Sequence changes in a designed minibinder against the regulatory protein RecX

The target was the regulatory protein RecX from an Actinomycetes bacterium, and the binder was a 91-residue minibinder.

Target sequence: MSSEASFDELVELAVGRGLVYIGFRARTVLETQNKLIQKGIAEEVVQGAIARLIEMEYLDDRKFALSFVEDRRDLDGWGNSRIRTRLMALGAERDAIDAAFAVEDEETELRRAVAFLNGRLTQPAEQTAERRRAIGLLVRRGYTFETASDAIRAHARAHS

Starting binder sequence: SFEELIDRIGDEAFDRGGKVSLEEILEVVRILMRHATNRPGEVRSVGQFMRGIFRFNPLSPEERRRVAEEAVRNATPDNPKAAEAIARLLQ

Co-folded model of the target and the binder:
Amino acid sequence: MSSEASFDELVELAVGRGLVYIGFRARTVLETQNKLIQKGIAEEVVQGAIARLIEMEYLDDRKFALSFVEDRRDLDGWGNSRIRTRLMALGAERDAIDAAFAVEDEETELRRAVAFLNGRLTQPAEQTAERRRAIGLLVRRGYTFETASDAIRAHARAHS
Amino acid sequence: SFEELIDRIGDEAFDRGGKVSLEEILEVVRILMRHATNRPGEVRSVGQFMRGIFRFNPLSPEERRRVAEEAVRNATPDNPKAAEAIARLLQ
């Protein structure tokens, strides 16, 4: 074994490390880049490995964002604002995020917000203080103030 | 959360190049079945995680059957689809 590895050899080793990292769960480009740098791999080698992983379609922030949106809605009941903020923090590109939200949504934000309230409230939020607390719950989950207000009204009508 | 559990286990395996023993795989399966539900996102996450394990840890036909049996043995009314997803990966 040579005591000195070429740049291409270092890139292929980093690709192998990246494949392990991605293999257990979908990752963004930024997550993978940061992980490899954290492990002490030189930035220029990491950039070469990232380019290869993208070329081989193992990294794809557009696919990541689509699945992320679906999962956060289904598993956590997040509204679009919170999902977008998290995708940005994970380093997904703006165009990938926008494309994920451009996909037609079979369930409206309003219906998801109502479903969230069904899981949190035993009684309709009718008094001003109750409405404010319910709005806060929904806004923290990423629903707009308008959607939160509409959801409270819809929930109350369904449970009157 | 289930996804946090998947992340933690995956990070531990990453530090070993993805290598785990058969006994560790069986224990991971028990943990996943205890916590997973039939929600599509969780079934997908379990499938992805187990595909990763099997990619980096080739199993004999007998070992694959043992893992599939463990998944089925630990299935509950709340997670039969997750158990089936694991078993199909091993066929």

Both the structures and the binding outcomes described here were computed by a model rather than measured, so whether any of these designs really binds is unknown.

The first mutant carried one substitution, glycine 10 to glutamate, in helix 1 of the binder. Gly10 had no side chain to offer and made only slight contact with the target's Phe24. The predicted affinity of the glycine 10 to glutamate variant, set against the starting design, came out far ahead, and this mutant became the template. In the model, Glu10 lay against Phe24 and formed a salt bridge with the target's Arg27. The binder also shifted on the target: Asp11 now paired with Lys39 and Asp15 with Arg17, while Arg39 and Arg44 of the binder gave up earlier contacts. A negative charge placed beside a basic patch probably accounts for part of the gain, although the shift makes its share hard to separate.

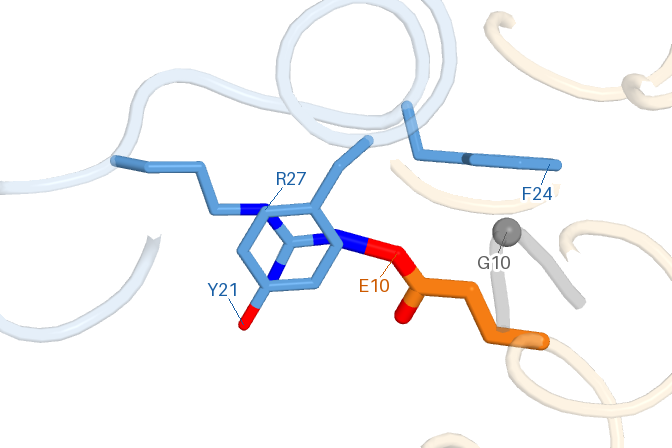
Close-up of glycine 10 to glutamate, with the old side chain in gray, the new one in orange and the target's Tyr21, Phe24 and Arg27 in blue. Each close-up shows one of several predicted models, with close polar atoms joined by dashes; the description keeps to bonds found in a majority of the models.

The next mutant changed aspartate 11 to tyrosine, also in helix 1. In the template, Asp11 formed salt bridges with Lys35 and Lys39 of the target. Here is what aspartate 11 to tyrosine was predicted to do to this binder: it lowered affinity. Tyr11 made no lasting contact with the target. Asp7 and Glu10 of the binder each gained a salt bridge with the target's Arg25, but Arg44 lost its salt bridge with Asp76, and Arg55 its hydrogen bond to the backbone of Gly23. The likely reason is that neutral tyrosine could not replace a charge paired with two lysines.

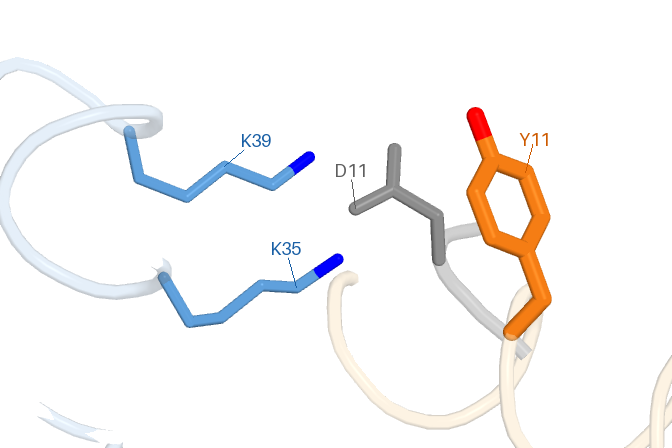
Close-up of aspartate 11 to tyrosine, with the target's Lys35 and Lys39.

Three substitutions were then combined: aspartate 11 to glutamine, glycine 52 to leucine and isoleucine 53 to leucine. Asp11 held the two lysines as before. In helix 3 of the binder, Gly52 made light contact with the target's Gly23 and Phe24, and Ile53 rested against Phe24. What was modeled in this case was the triple mutant, and it appeared to impair binding to the target severely. The model did not settle on a reliable placement for the complex, so no new contacts can be described. Glutamine is uncharged and could not have kept the salt bridges, but the effects of the three changes cannot be told apart.

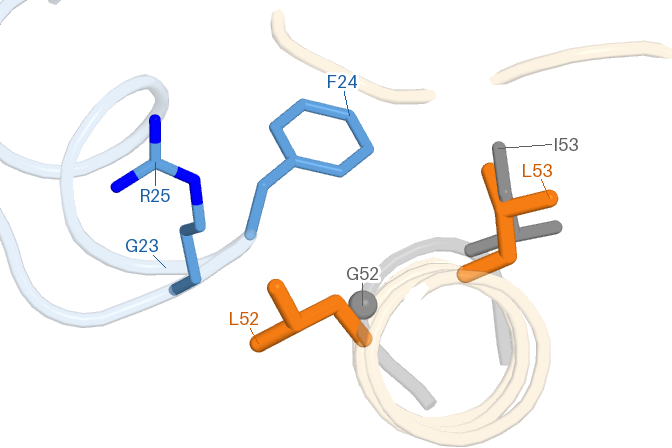
Close-up of glycine 52 to leucine and isoleucine 53 to leucine, laid onto the earlier design's pose, with the target's Gly23, Phe24 and Arg25.

Another triple mutant combined aspartate 11 to leucine, aspartate 15 to valine and glycine 18 to glutamine. Asp15, in helix 1, formed salt bridges with the target's Arg17 and Lys39, next to those made by Asp11. Gly18, in the loop that follows, only grazed Val20 and Phe24. In this variant, recognition of the target was predicted to be far poorer than in the template. Again the model gave no dependable pose. Two of the three substitutions removed negative charges that faced basic residues, which probably contributed, though no single change can be blamed.

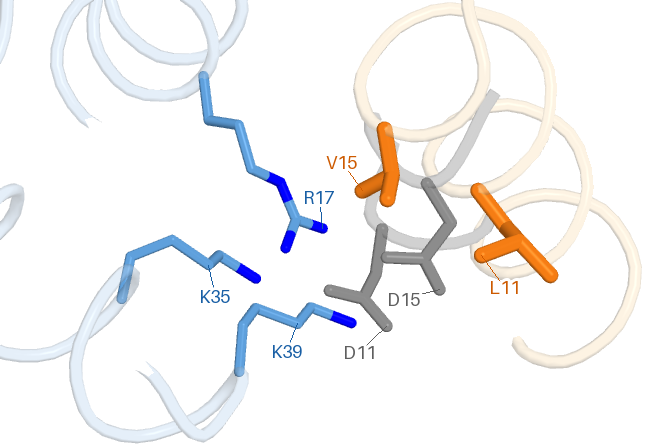
Close-up of aspartate 15 to valine and aspartate 11 to leucine, laid onto the earlier design's pose, with the target's Arg17, Lys35 and Lys39.

The following mutant joined valine 28 to isoleucine, glutamine 48 to glutamate and phenylalanine 56 to leucine. Val28, in helix 2, had no steady contact with the target. Gln48, in helix 3, lightly met Phe24 and Arg25, and Phe56, in the same helix, lay against Val20, Gly23 and Phe24. In this variant, the binder's hold on the target was predicted to be stronger, and the triple mutant became the new template. Ile28 still had no steady contact, Glu48 came lightly within reach of Arg72 as well, and Leu56 kept Gly23 and Phe24 but not Val20. These small differences do not explain the gain, nor do they show which substitution supplied it.

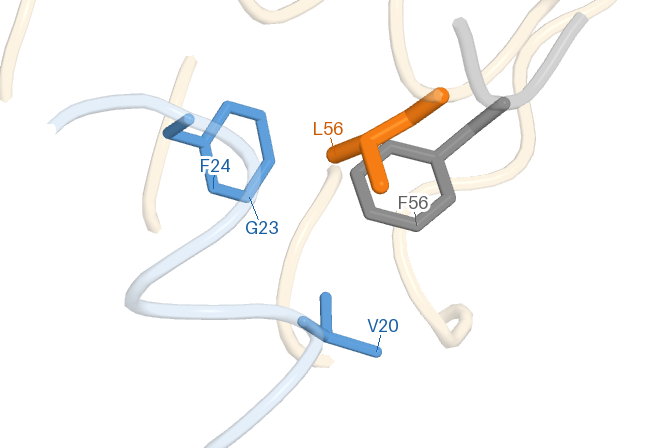
Close-up of phenylalanine 56 to leucine, with the target's Val20, Gly23 and Phe24.

Phenylalanine 14 to valine, glutamate 48 to alanine and leucine 56 to aspartate came next. Phe14, in helix 1, was surrounded by the target's Arg17, Val20, Tyr21, Lys35 and Lys39. Glu48 made its light contacts, and Leu56 covered Gly23 and Phe24. When this combination was modeled, the complex with the target was predicted to be strongly destabilized. Val14 kept every neighbor except Lys35, whereas Asp56 was left with only a slight touch on Val20, and Asp15 lost its salt bridge with Arg17. A charged side chain in place of a greasy one at position 56 is a likely contributor, but the three changes were not separated here.

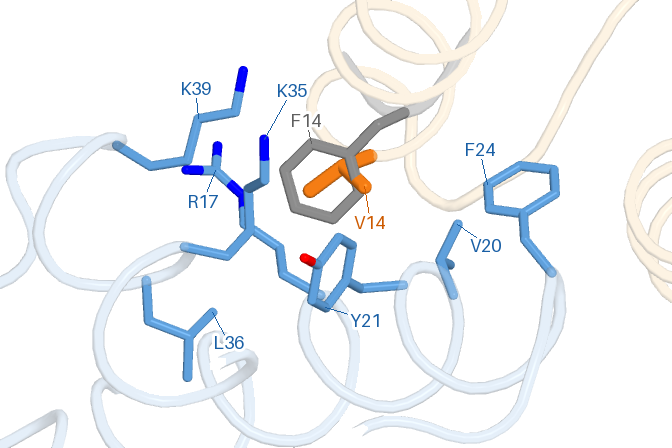
Close-up of phenylalanine 14 to valine, with the target's Arg17, Val20, Tyr21, Phe24, Lys35, Leu36 and Lys39.

Position 56 was then changed alone, from leucine to lysine, removing the side chain that covered Gly23 and Phe24. The predicted affinity of the leucine 56 to lysine variant, set against the template, came out far behind. No trustworthy pose emerged. The probable reason is that a charged lysine was poorly suited to a place where leucine had met the ring of Phe24.

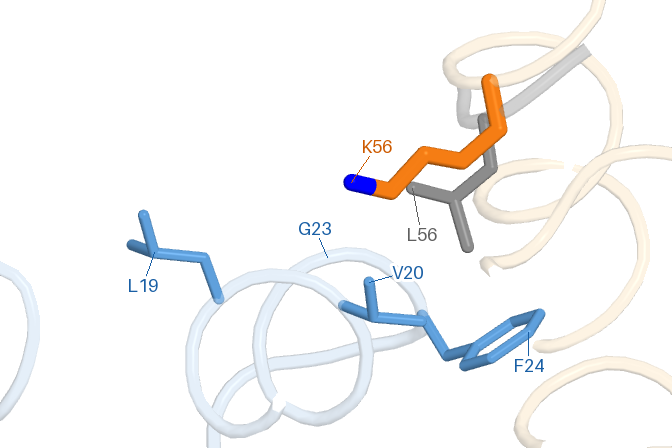
Close-up of leucine 56 to lysine, with the target's Leu19, Val20, Gly23 and Phe24.

Proline 40 to aspartate altered the start of helix 3, where Pro40 had no steady contact with the target. Here is what proline 40 to aspartate was predicted to do to this binder: it kept affinity about unchanged, and the template was retained. Asp40 made no steady contact either, which fits a position outside the working interface.

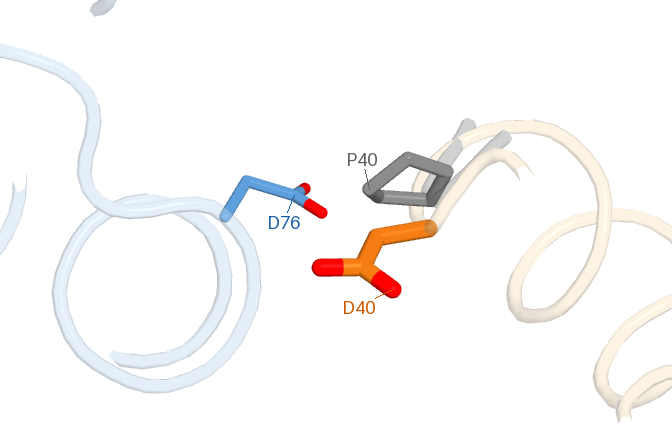
Close-up of proline 40 to aspartate, with the target's Asp76.

In the next mutant, glutamate 10 became tyrosine. Glu10 had been lying against Phe24 and pairing with Arg27. What was modeled in this case was glutamate 10 to tyrosine, and it appeared to impair binding to the target severely. The complex could not be placed with confidence. Tyrosine could have offered a ring to Phe24 but no negative charge to Arg27, and that loss may be the reason.

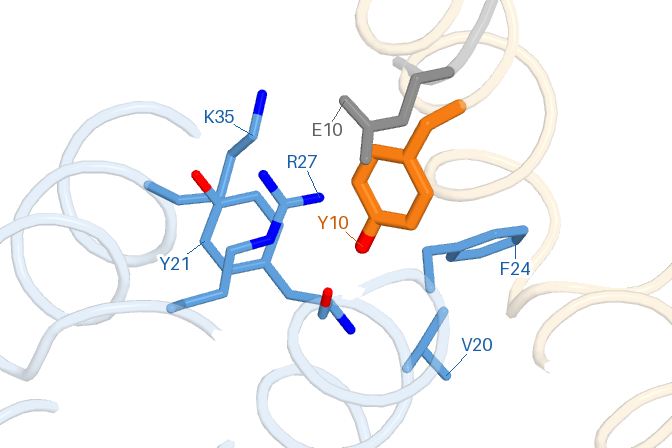
Close-up of glutamate 10 to tyrosine, with the target's Val20, Tyr21, Phe24, Arg27 and Lys35.

Phenylalanine 49 to serine changed a helix 3 residue whose ring rested against the target's Phe24. In the phenylalanine 49 to serine variant, recognition of the target was predicted to be poorer than in the template. Ser49 had no steady contact, and a new salt bridge between Glu10 and the target's Arg25 did not make up the difference. Serine was probably too small and too polar to replace the aromatic contact.

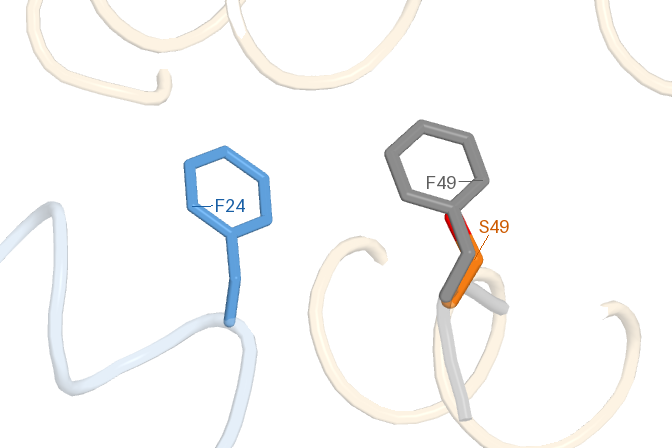
Close-up of phenylalanine 49 to serine, with the target's Phe24.

A further triple mutant carried glutamate 10 to threonine, phenylalanine 14 to alanine and glycine 52 to arginine. These replaced the charge facing Arg27, the ring set among five target residues, and a glycine in light contact with Gly23 and Phe24. In this variant, the binder's hold on the target was predicted to be much weaker. No reliable pose was obtained. Alanine is far smaller than phenylalanine and threonine carries no charge, so both losses may have counted, but their shares remain unknown.

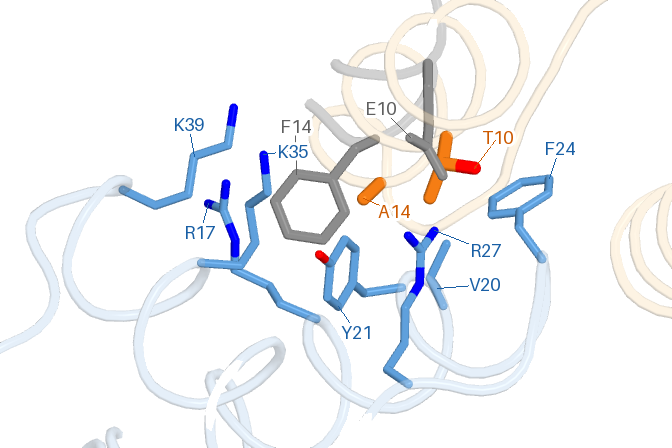
Close-up of phenylalanine 14 to alanine and glutamate 10 to threonine, with the target's Arg17, Val20, Tyr21, Phe24, Arg27, Lys35 and Lys39.

Phenylalanine 14 to lysine tested that position by itself. When phenylalanine 14 to lysine was modeled, the complex with the target was predicted to be strongly destabilized, and its pose was uncertain. Phe14 had sat close to Arg17, Lys35 and Lys39, so a positive charge there would probably have been repelled, besides costing the aromatic ring.

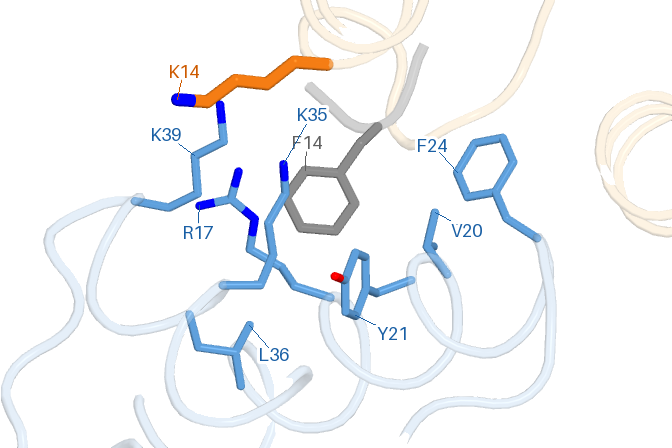
Close-up of phenylalanine 14 to lysine, laid onto the earlier design's pose, with the target's Arg17, Val20, Tyr21, Phe24, Lys35, Leu36 and Lys39.

Aspartate 11 to glutamate, glycine 17 to leucine and arginine 44 to glutamate were combined next. Asp11 paired with Lys35 and Lys39, and Gly17, in the loop after helix 1, lightly met Val20. Arg44, in helix 3, formed a salt bridge with Asp76 while lying against Arg72, a residue of like charge. The predicted affinity of this variant, set against the template, came out far behind. Yet Glu11 kept both salt bridges, Leu17 lay against Arg17, and Glu44 paired with Arg72 and touched Leu75. The contacts therefore do not account for so large a drop.

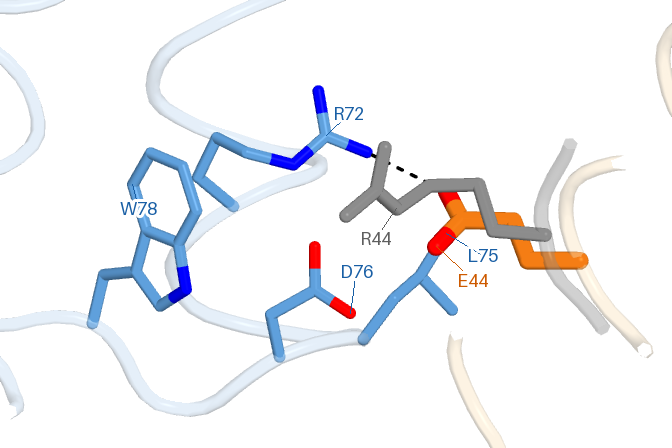
Close-up of arginine 44 to glutamate, with the target's Arg72, Leu75, Asp76 and Trp78.

Alanine 13 to tryptophan, phenylalanine 14 to methionine and arginine 55 to lysine formed another combination. Ala13 sat against Phe24, Phe14 held its usual five neighbors, and the Arg55 side chain made a hydrogen bond to the backbone of Gly23. Here is what the three substitutions together were predicted to do to this binder: they lowered affinity greatly. Trp13 made only slight contact with Phe24, Met14 lost Val20, and Lys55 merely brushed Gly23. Tryptophan may have been too bulky for alanine's place, but the contributions cannot be divided.

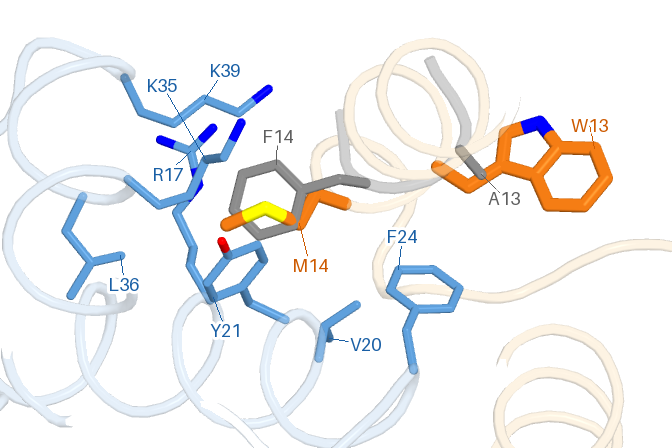
Close-up of phenylalanine 14 to methionine and alanine 13 to tryptophan, with the target's Arg17, Val20, Tyr21, Phe24, Lys35, Leu36 and Lys39.

Arginine 44 to aspartate changed the residue paired with Asp76. What was modeled in this case was arginine 44 to aspartate, and it appeared to impair binding to the target. Asp44 made no steady contact. The reversed charge could no longer pair with Asp76, which probably explains the loss.

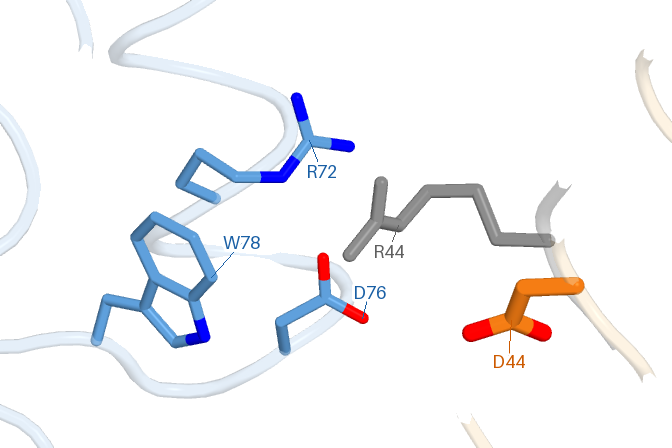
Close-up of arginine 44 to aspartate, with the target's Arg72, Asp76 and Trp78.

The template at this point was the best design overall, and it was predicted to bind far better than the starting design. It carried glycine 10 to glutamate, valine 28 to isoleucine, glutamine 48 to glutamate and phenylalanine 56 to leucine.

Best binder sequence: SFEELIDRIEDEAFDRGGKVSLEEILEIVRILMRHATNRPGEVRSVGEFMRGIFRLNPLSPEERRRVAEEAVRNATPDNPKAAEAIARLLQ

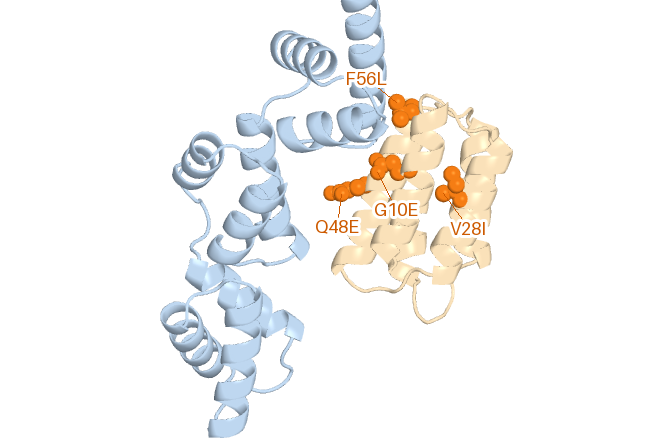
The whole complex of the best design, with the target in pale blue, the binder in pale orange and the side chains that differ from the start as orange spheres.

The predictions favored a binder that met this target with two kinds of side chain. Against the basic residues Arg17, Arg27, Lys35 and Lys39, they favored acids on helix 1. Glutamate was preferred at position 10 over glycine and tyrosine, and aspartate at position 11 over tyrosine. Aspartate at position 15 also appeared useful, but its replacement was tried only in combination. Around Phe24, they favored phenylalanine at position 49 over serine, and an uncharged, greasy residue at position 56, where lysine alone was very costly. Leucine at 56 arrived with two other changes, so its advantage over phenylalanine is unproven.

Position 14 called for phenylalanine: lysine alone was very costly, and valine, alanine and methionine appeared only in combinations that fared badly. Arginine at position 44 suited Asp76 better than aspartate did. Small alanine at position 13 and arginine at position 55 are best kept, though the evidence comes from one combined mutant. Position 40, away from the target, tolerated change. Above all, the predictions advised against removing acids that face the basic patch, and against placing charged or small polar side chains where the binder covers Phe24.